# Mutations in a minibinder against a Nonomuraea DUF3052 family protein

The starting design is a 70-residue, three-helix minibinder modelled against a DUF3052 family protein from Nonomuraea. All structures and binding effects are computational predictions rather than measurements.

Target: MVAVSDEAVEDGIADVLGVEPWMVVQTRNWSRPGDADFLGGVRAALERRCGGELLDESADEIVDVVLLCWRAEDGDADDLVDALMDAMGNLADFGRIWLITPDTGHDGQIDPDELAESVPTAGLVSILDVSLGDGRQAIKLMFPPWRQTRPLRVSAIRDELRRRGVGPSESGGSRSP

Starting design: SSEEEKRLKSFERKLENMKNLFKKELPDPGKIAEIFKKFLKEVVGDQPDIKEDSPEAKKIKEKIFQEVAQ

In silico complex, binder last:
């Protein structure tokens, strides 16, 4: 399976999922044996992109991205809502959940009407969906715009670093990276 | 608070990830400066749930200072 092991193809998945080098990424429901090879490739690409290991369900910290796998046999609409709410628990306000699920017409596809009901019920908005290949898609879910708040300003950080004698200035200081 | 701790853990992980990427592939100085600037702008400066003058913001600033000074 040449395309599956190609780092360039795998890194393209990280681009499609919008994962940047510093992001904190959590996986949920990634233990299904039939998905192990596919998800292994996704994990490798994302760990290369982020510079660290992906978090599992036990992590208790704010995350930028949650990758939630879900198939119709994993539960009904209420179970999906519960899984989405669990995924939201530590999600940053501008973060996203990618719901990884069988593509239209493939075994295990979530009933489209149930999906259309579950996402808003959990308090999320469906933004777009992309194909991941191998009969799988990813649906991007985010908090609605009125839940997203203003960030800490860069100027405040820059001023604090300058006050401490540190920062991106050409002034050498006493430390070494 | 528990929420403050989760934000600080997340920030610490982002810094560790950045350090690992730097160690793994020491890039040219221009790329390092670009990555650091983008990190500050997109991760800390644009965090939507952290007010600029809050205790959380102060802790994040102190952590950045420690990591940059090293």
């Amino acid at each position: 399976m040449v395309a599956v092991s190609d780092e360039a193809v795998e890194d393209g998945i990280a681009d499609v999922l919008g994962v940047e080098p510093w992001m904190v990424v959590q996986t949920r429901n990634w233990s299904r044996p039939g998905d192990a090879d596919f998800l292994g490739g996704v994990r490798a690409a994302l760990e290369r992109r982020c510079g660290g290991e992906l978090l599992d369900e036990s992590a208790d910290e704010i995350v930028d991205v949650v990758l939630l796998c879900w198939r119709a046999e994993d539960g009904d609409a209420d179970d999906l809502v519960d899984a989405l709410m669990d995924a939201m628990g530590n999600l940053a306000d501008f973060g996203r959940i990618w719901l990884i699920t069988p593509d239209t017409g493939h075994d295990g596809q979530i009933d489209p009407d149930e999906l259309a009901e579950s996402v808003p019920t959990a308090g999320l908005v469906s933004i777009l969906d992309v194909s991941l290949g191998d009969g799988r898609q990813a649906i991007k879910l985010m908090f609605p715009p009125w839940r997203q708040t203003r960030p800490l300003r860069v100027s405040a950080i820059r001023d604090e670093l300058r006050r401490r004698g540190v920062g991106p200035s050409e002034s050498g200081g006493s430390r070494s990276p | 608070s528990s929420e403050e701790e989760k934000r600080l853990k997340s920030f610490e992980r982002k810094l560790e990830n950045m350090k690992n990427l730097f160690k793994k592939e020491l890039p040219d100085p221009g790329k390092i400066a670009e990555i650091f600037k983008k990190f500050l702008k997109e991760v800390v400066g644009d965090q939507p749930d952290i007010k600029e003058d809050s205790p959380e913001a102060k802790k994040i600033k102190e952590k950045i200072f420690q990591e940059v000074a090293q």

Binder helix 1 lies along an acidic target loop, where its Lys6, Arg13 and Lys14 form salt bridges with target Asp60, Glu61 and Asp64, respectively. Further along, binder Asn17 and Leu21 rest against target Cys50 and Gly51. Helices 1 and 2 surround target Trp22, while helix 3 and the preceding loop meet the target helix that begins at Arg153. Each design is compared with its parent, the best design so far.

## Ala57Met/Phe65Val

Predicted binding is essentially unchanged, and the parent is kept. In binder helix 3, Ala57 grazes target Leu152, and Phe65 lies against target Leu161 and Arg164. Neither replacement holds a contact. The binder shifts and brings its Phe11 onto target Leu152, which may offset the loss.

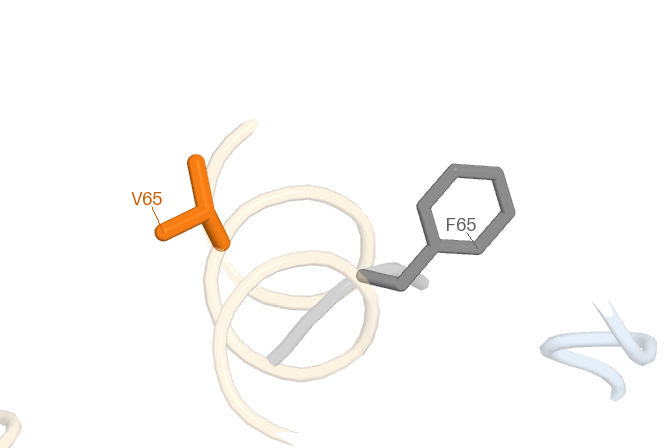
Phe65Val, with the parent overlaid on the new pose and no target residue near enough to draw; close-ups show old side chains gray, new ones orange and target residues blue. Dashes in these pictures mark polar contacts in a single prediction; some don't hold up in repeat predictions, and the text doesn't count them.

## Glu52Lys/Ile64Arg

This design is about level with the parent by the score and is not adopted. Reversing the charge of binder Glu52 removes its salt bridge to target Arg153, leaving Lys52 brushing target Arg150. Binder position 64 moves from target Ile157 to Phe94. In the shifted pose, binder Asp49 takes over the bridge, possibly compensating.

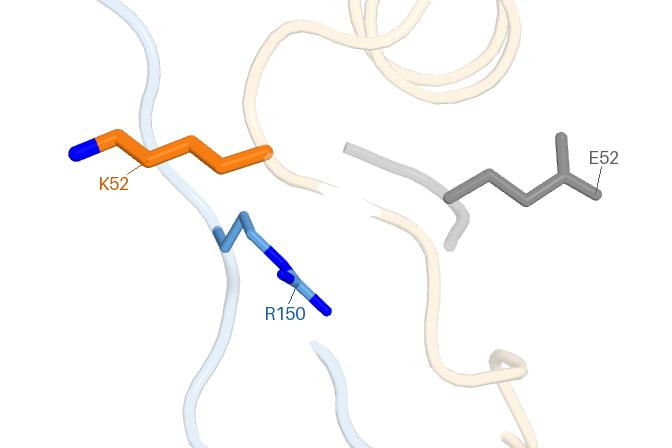
Glu52Lys near target Arg150, with the parent overlaid on the new pose.

## Lys61Glu/Ile64Phe

These mutations are predicted to impair binding. Both original binder residues lean on target Ile157, and the variant cannot be placed reliably. A shorter, acidic side chain and a rigid ring may suit that aliphatic surface poorly.

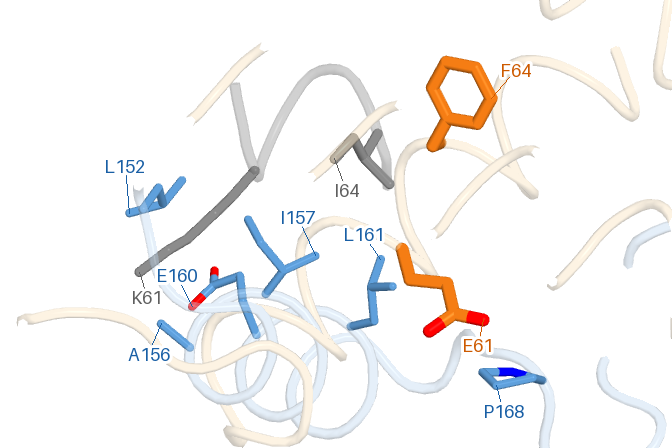
Lys61Glu/Ile64Phe laid onto the parent's pose, near target Ile157, Glu160 and Leu161.

## Arg13Trp/Gly45Tyr

By the model, this design is less likely to bind. Binder Arg13 covers target Val24 and Leu55 and pairs with target Glu61, while binder Gly45 skims target residues 151–154. No dependable pose emerges. Tryptophan cannot supply the salt bridge, and tyrosine may crowd the interface.

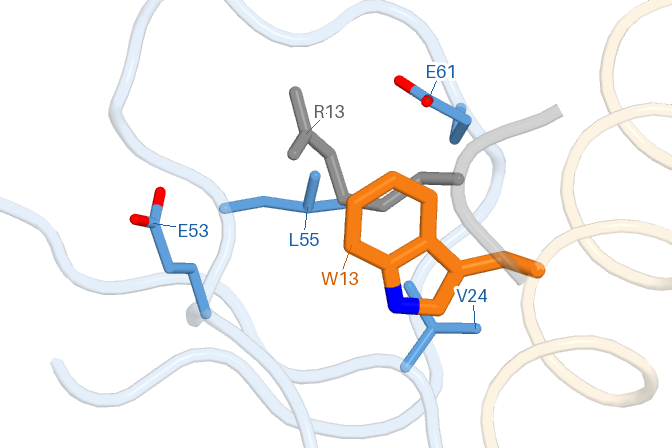
Arg13Trp among target Val24, Glu53, Leu55 and Glu61.

## Asn17Ser/Glu52Asp

Predicted binding is greatly reduced, and the pose becomes uncertain. Both binder side chains shorten, so Ser17 may fall short of target Cys50 and Gly51, and Asp52, although still acidic, may pair less well with target Arg153.

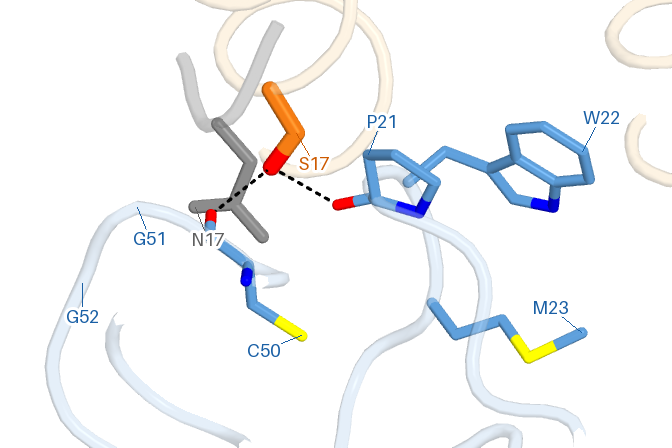
Asn17Ser beside target Trp22, Cys50 and Gly51.

## Leu40Trp/Phe65Tyr

The design is inferior by the score. Binder Trp40 settles against target Val154, which leucine only grazes, but Tyr65 lacks phenylalanine's contacts with target Leu161 and Arg164. The pose shifts and binder Met18 leaves target Trp22, suggesting that the added bulk disturbs packing elsewhere.

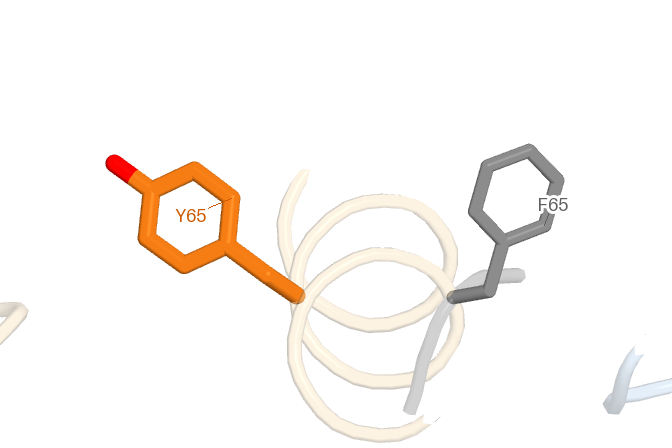
Phe65Tyr, with the parent overlaid on the new pose and no target residue within drawing range.

## Asn17Asp/Ala57Gly

The model finds this design far less likely to bind, and its placement is unresolved. Binder Asp17 would bring a charge against target Cys50 and Gly51, where neutral asparagine sits. Binder Ala57 hardly meets target Leu152, but glycine could loosen helix 3.

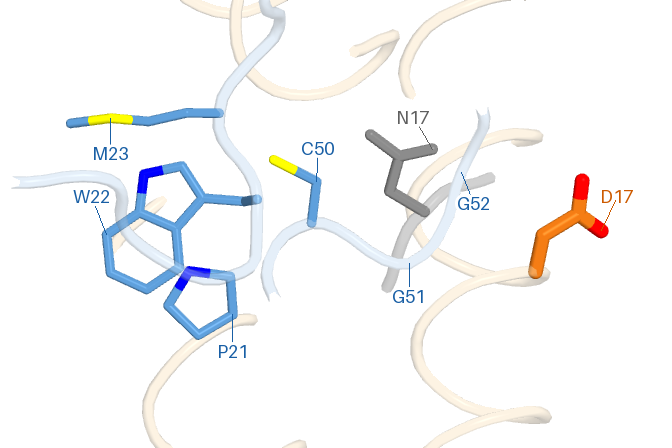
Asn17Asp laid onto the parent's pose, beside target Trp22, Cys50 and Gly51.

## Arg7His/Val43Leu

Predicted binding is improved, and this design becomes the parent. Binder His7 keeps arginine's contact with target Ile62 and adds target Leu152. Binder position 43 trades target Trp22 for a light touch on Ile157. As the pose shifts, binder Leu8 reaches target Ala156, and binder Phe11 reaches target Leu152 and Glu160. This broader packing may outweigh losses at target Cys50 and Gly51, although neither mutation can be credited alone.

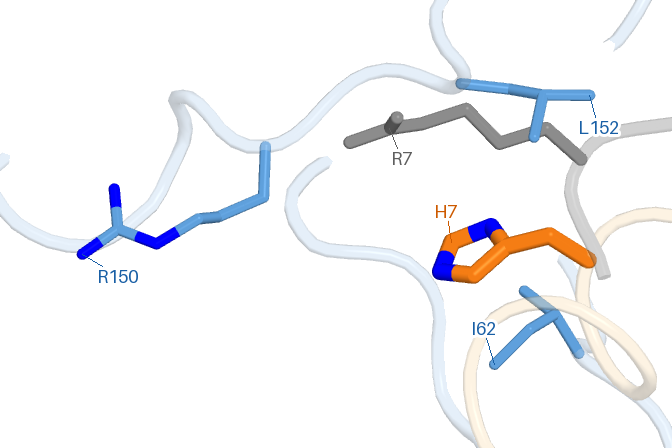
Arg7His near target Ile62, Arg150 and Leu152, with the previous parent overlaid on the new pose.

## Glu4Lys/Gly45Ala

This pair is superior by the score and is carried forward. Binder Lys4 rests on target Ala156, which glutamate only brushes, and its charge may better suit nearby target Asp159. Binder position 45 has no lasting contact before or after, though alanine may steady helix 2. The pose shifts again: binder His7 and Phe11 leave target Leu152, while binder His7, Leu8 and Asn17 gain target Ala156, Ile157 and Gly51, respectively.

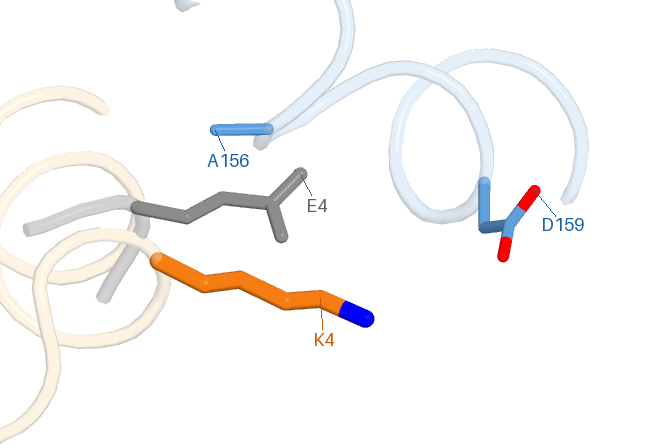
Glu4Lys beside target Ala156 and Asp159.

## Lys6Ser/Leu43Gly

These mutations are predicted to impair binding severely. Binder Ser6 still meets target Ile62 and hydrogen-bonds to the backbone of Asp60, but loses lysine's salt bridge and its hydrogen bond to target Asn90. Binder Leu43, now seated on target Ile157 and Leu161, gives way to a glycine that skims target Trp22. The binder adopts a different pose, plausibly because both anchors are weakened.

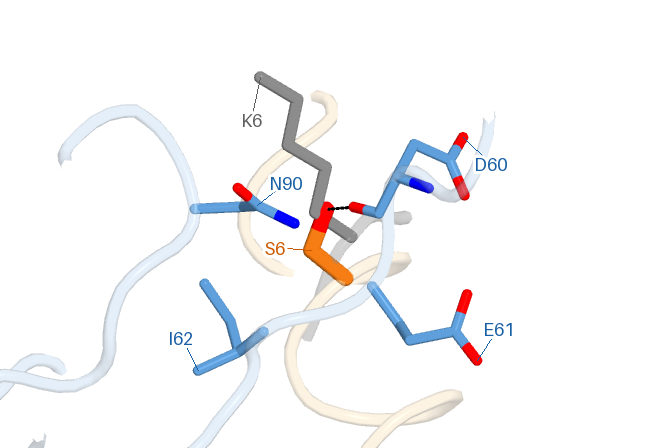
Lys6Ser with target Asp60, Glu61, Ile62 and Asn90.

## Phe39Asn/Leu43Val

A large reduction in predicted binding follows. Binder Asn39 loses the ring's packing against target Trp22, and Val43 lacks leucine's hold on target Ile157 and Leu161. Binder helix 1 also slips from target Ala156 and Ile157. Reduced hydrophobic coverage is a likely cause.

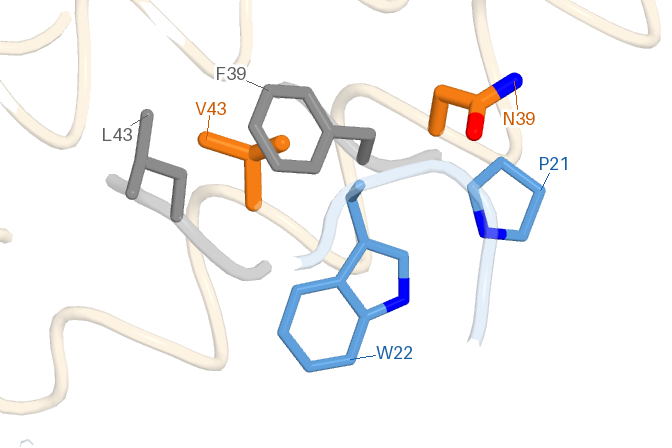
Phe39Asn/Leu43Val near target Pro21 and Trp22, with the parent overlaid on the new pose.

## Gln47Ser/Ala69Lys

By the score, this design is markedly inferior. Binder Gln47 lies against target Leu161, which the shorter serine scarcely reaches, and binder position 69 has no stable contact in either form. Binder His7 and Leu8 lose target Ala156 and Ile157. A new salt bridge from binder Lys38 to target Glu20 apparently cannot compensate.

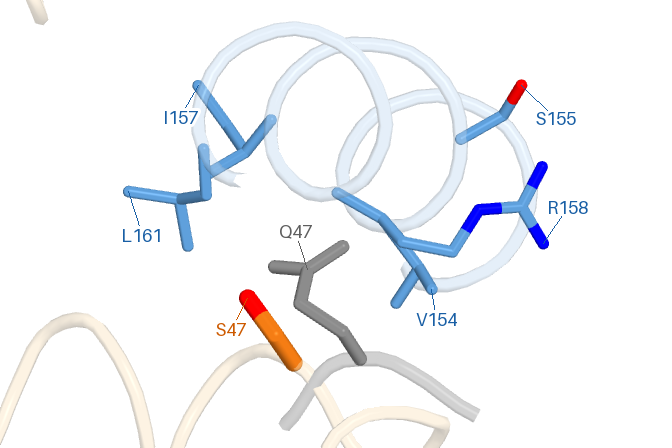
Gln47Ser near target Ile157, Arg158 and Leu161.

## Phe39Asn/Lys61Met

This design is much less likely to bind, by the model. Binder Asn39 keeps contact with target Trp22 here, and binder position 61 is disengaged before and after. Helix 1 again loses target Ala156 and Ile157. Both Phe39Asn designs fare poorly, suggesting that a small amide cannot replace the aromatic ring, although neither isolates the mutation.

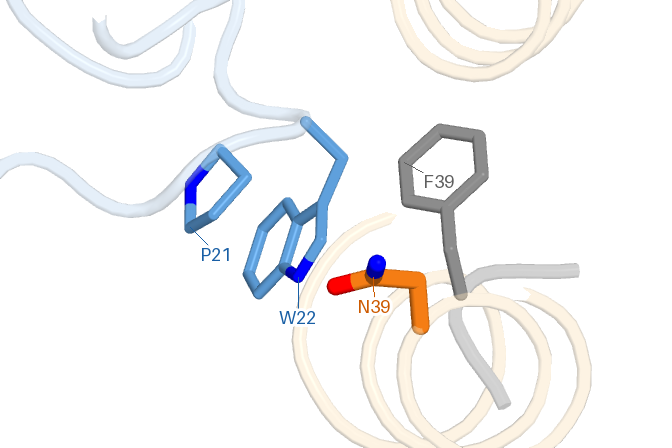
Phe39Asn beside target Pro21 and Trp22, with the parent overlaid on the new pose.

## Glu42Asp/Asp49Gly

Predicted binding is reduced. Binder position 42 makes no persistent contact either way, whereas Gly49 forfeits aspartate's salt bridge to target Arg158 and backbone hydrogen bond to target Arg162. Releasing this loop may cost more than binder Lys4 gains by pairing with target Asp159.

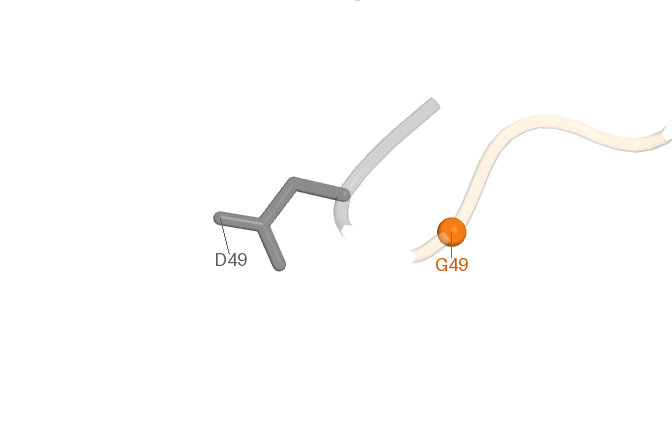
Asp49Gly, with the parent overlaid on the new pose and no target residue close enough to show.

## Ile35Tyr/Ile60Ala

The model predicts strongly impaired binding. Binder Tyr35 preserves the contact with target Pro21, but Ala60 loses isoleucine's packing against target Leu161 and Arg162. Binder Leu8 and Phe11 also lose target Ile157 and Leu161, pointing to poorer coverage of the target helix.

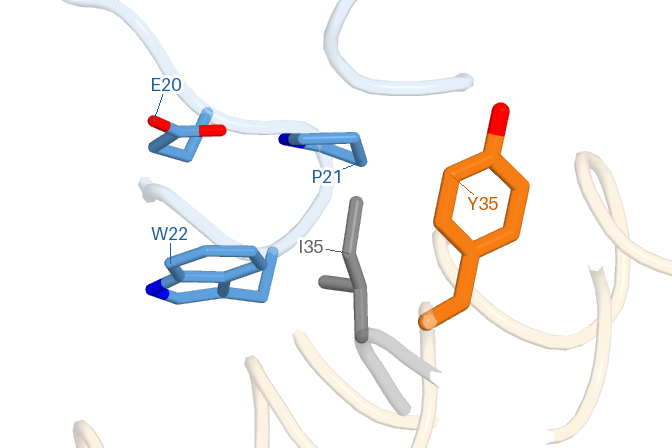
Ile35Tyr beside target Glu20, Pro21 and Trp22.

## Lys14Glu/Ile35Val

Predicted binding is sharply reduced, with no reliable pose. Binder Lys14 lies across target Trp22 and Val24 and pairs with target Asp64, which would probably repel glutamate. Shortening binder Ile35 may also thin its contact with target Pro21.

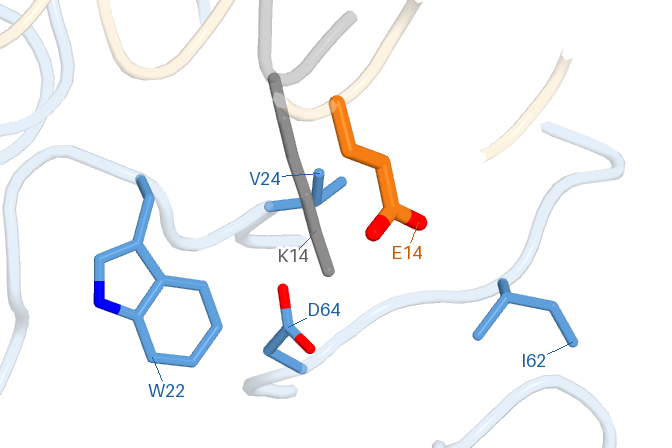
Lys14Glu laid onto the parent's pose, with target Trp22, Val24, Ile62 and Asp64.

## Final design and target preferences

The best design carries Glu4Lys/Arg7His/Val43Leu/Gly45Ala. Its predicted binding is greatly improved over the start, and its interface is modelled with confidence.

Final design: SSEKEKHLKSFERKLENMKNLFKKELPDPGKIAEIFKKFLKELVADQPDIKEDSPEAKKIKEKIFQEVAQ

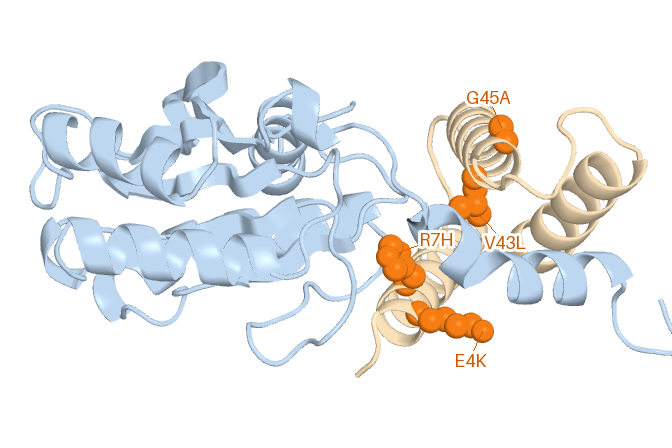
The final complex, with the target pale blue, the binder pale orange and mutated side chains as orange spheres.

Because mutations come in pairs, preferences at single positions are inferences. The predictions favor long, basic side chains at binder positions 6, 13 and 14, facing target Asp60, Glu61 and Asp64. They also favor a neutral amide at binder position 17, beside target Cys50 and Gly51, and an aromatic ring at binder position 39, against target Trp22.

Along the target helix, they favor binder Lys4 and His7 at target Ala156, with hydrophobic binder Leu8, Phe11, Leu43 and Ile60, joined by Gln47, covering target Ile157 and Leu161. Acidic binder Asp49, Glu56 and Glu67 complement target Arg158, Arg162 and Arg164. The changes to avoid, by the model, are removing or reversing the charges facing the acidic loop, placing a small polar residue against target Trp22, and trimming the side chains that reach target Ile157, Arg158 and Leu161 in the final pose.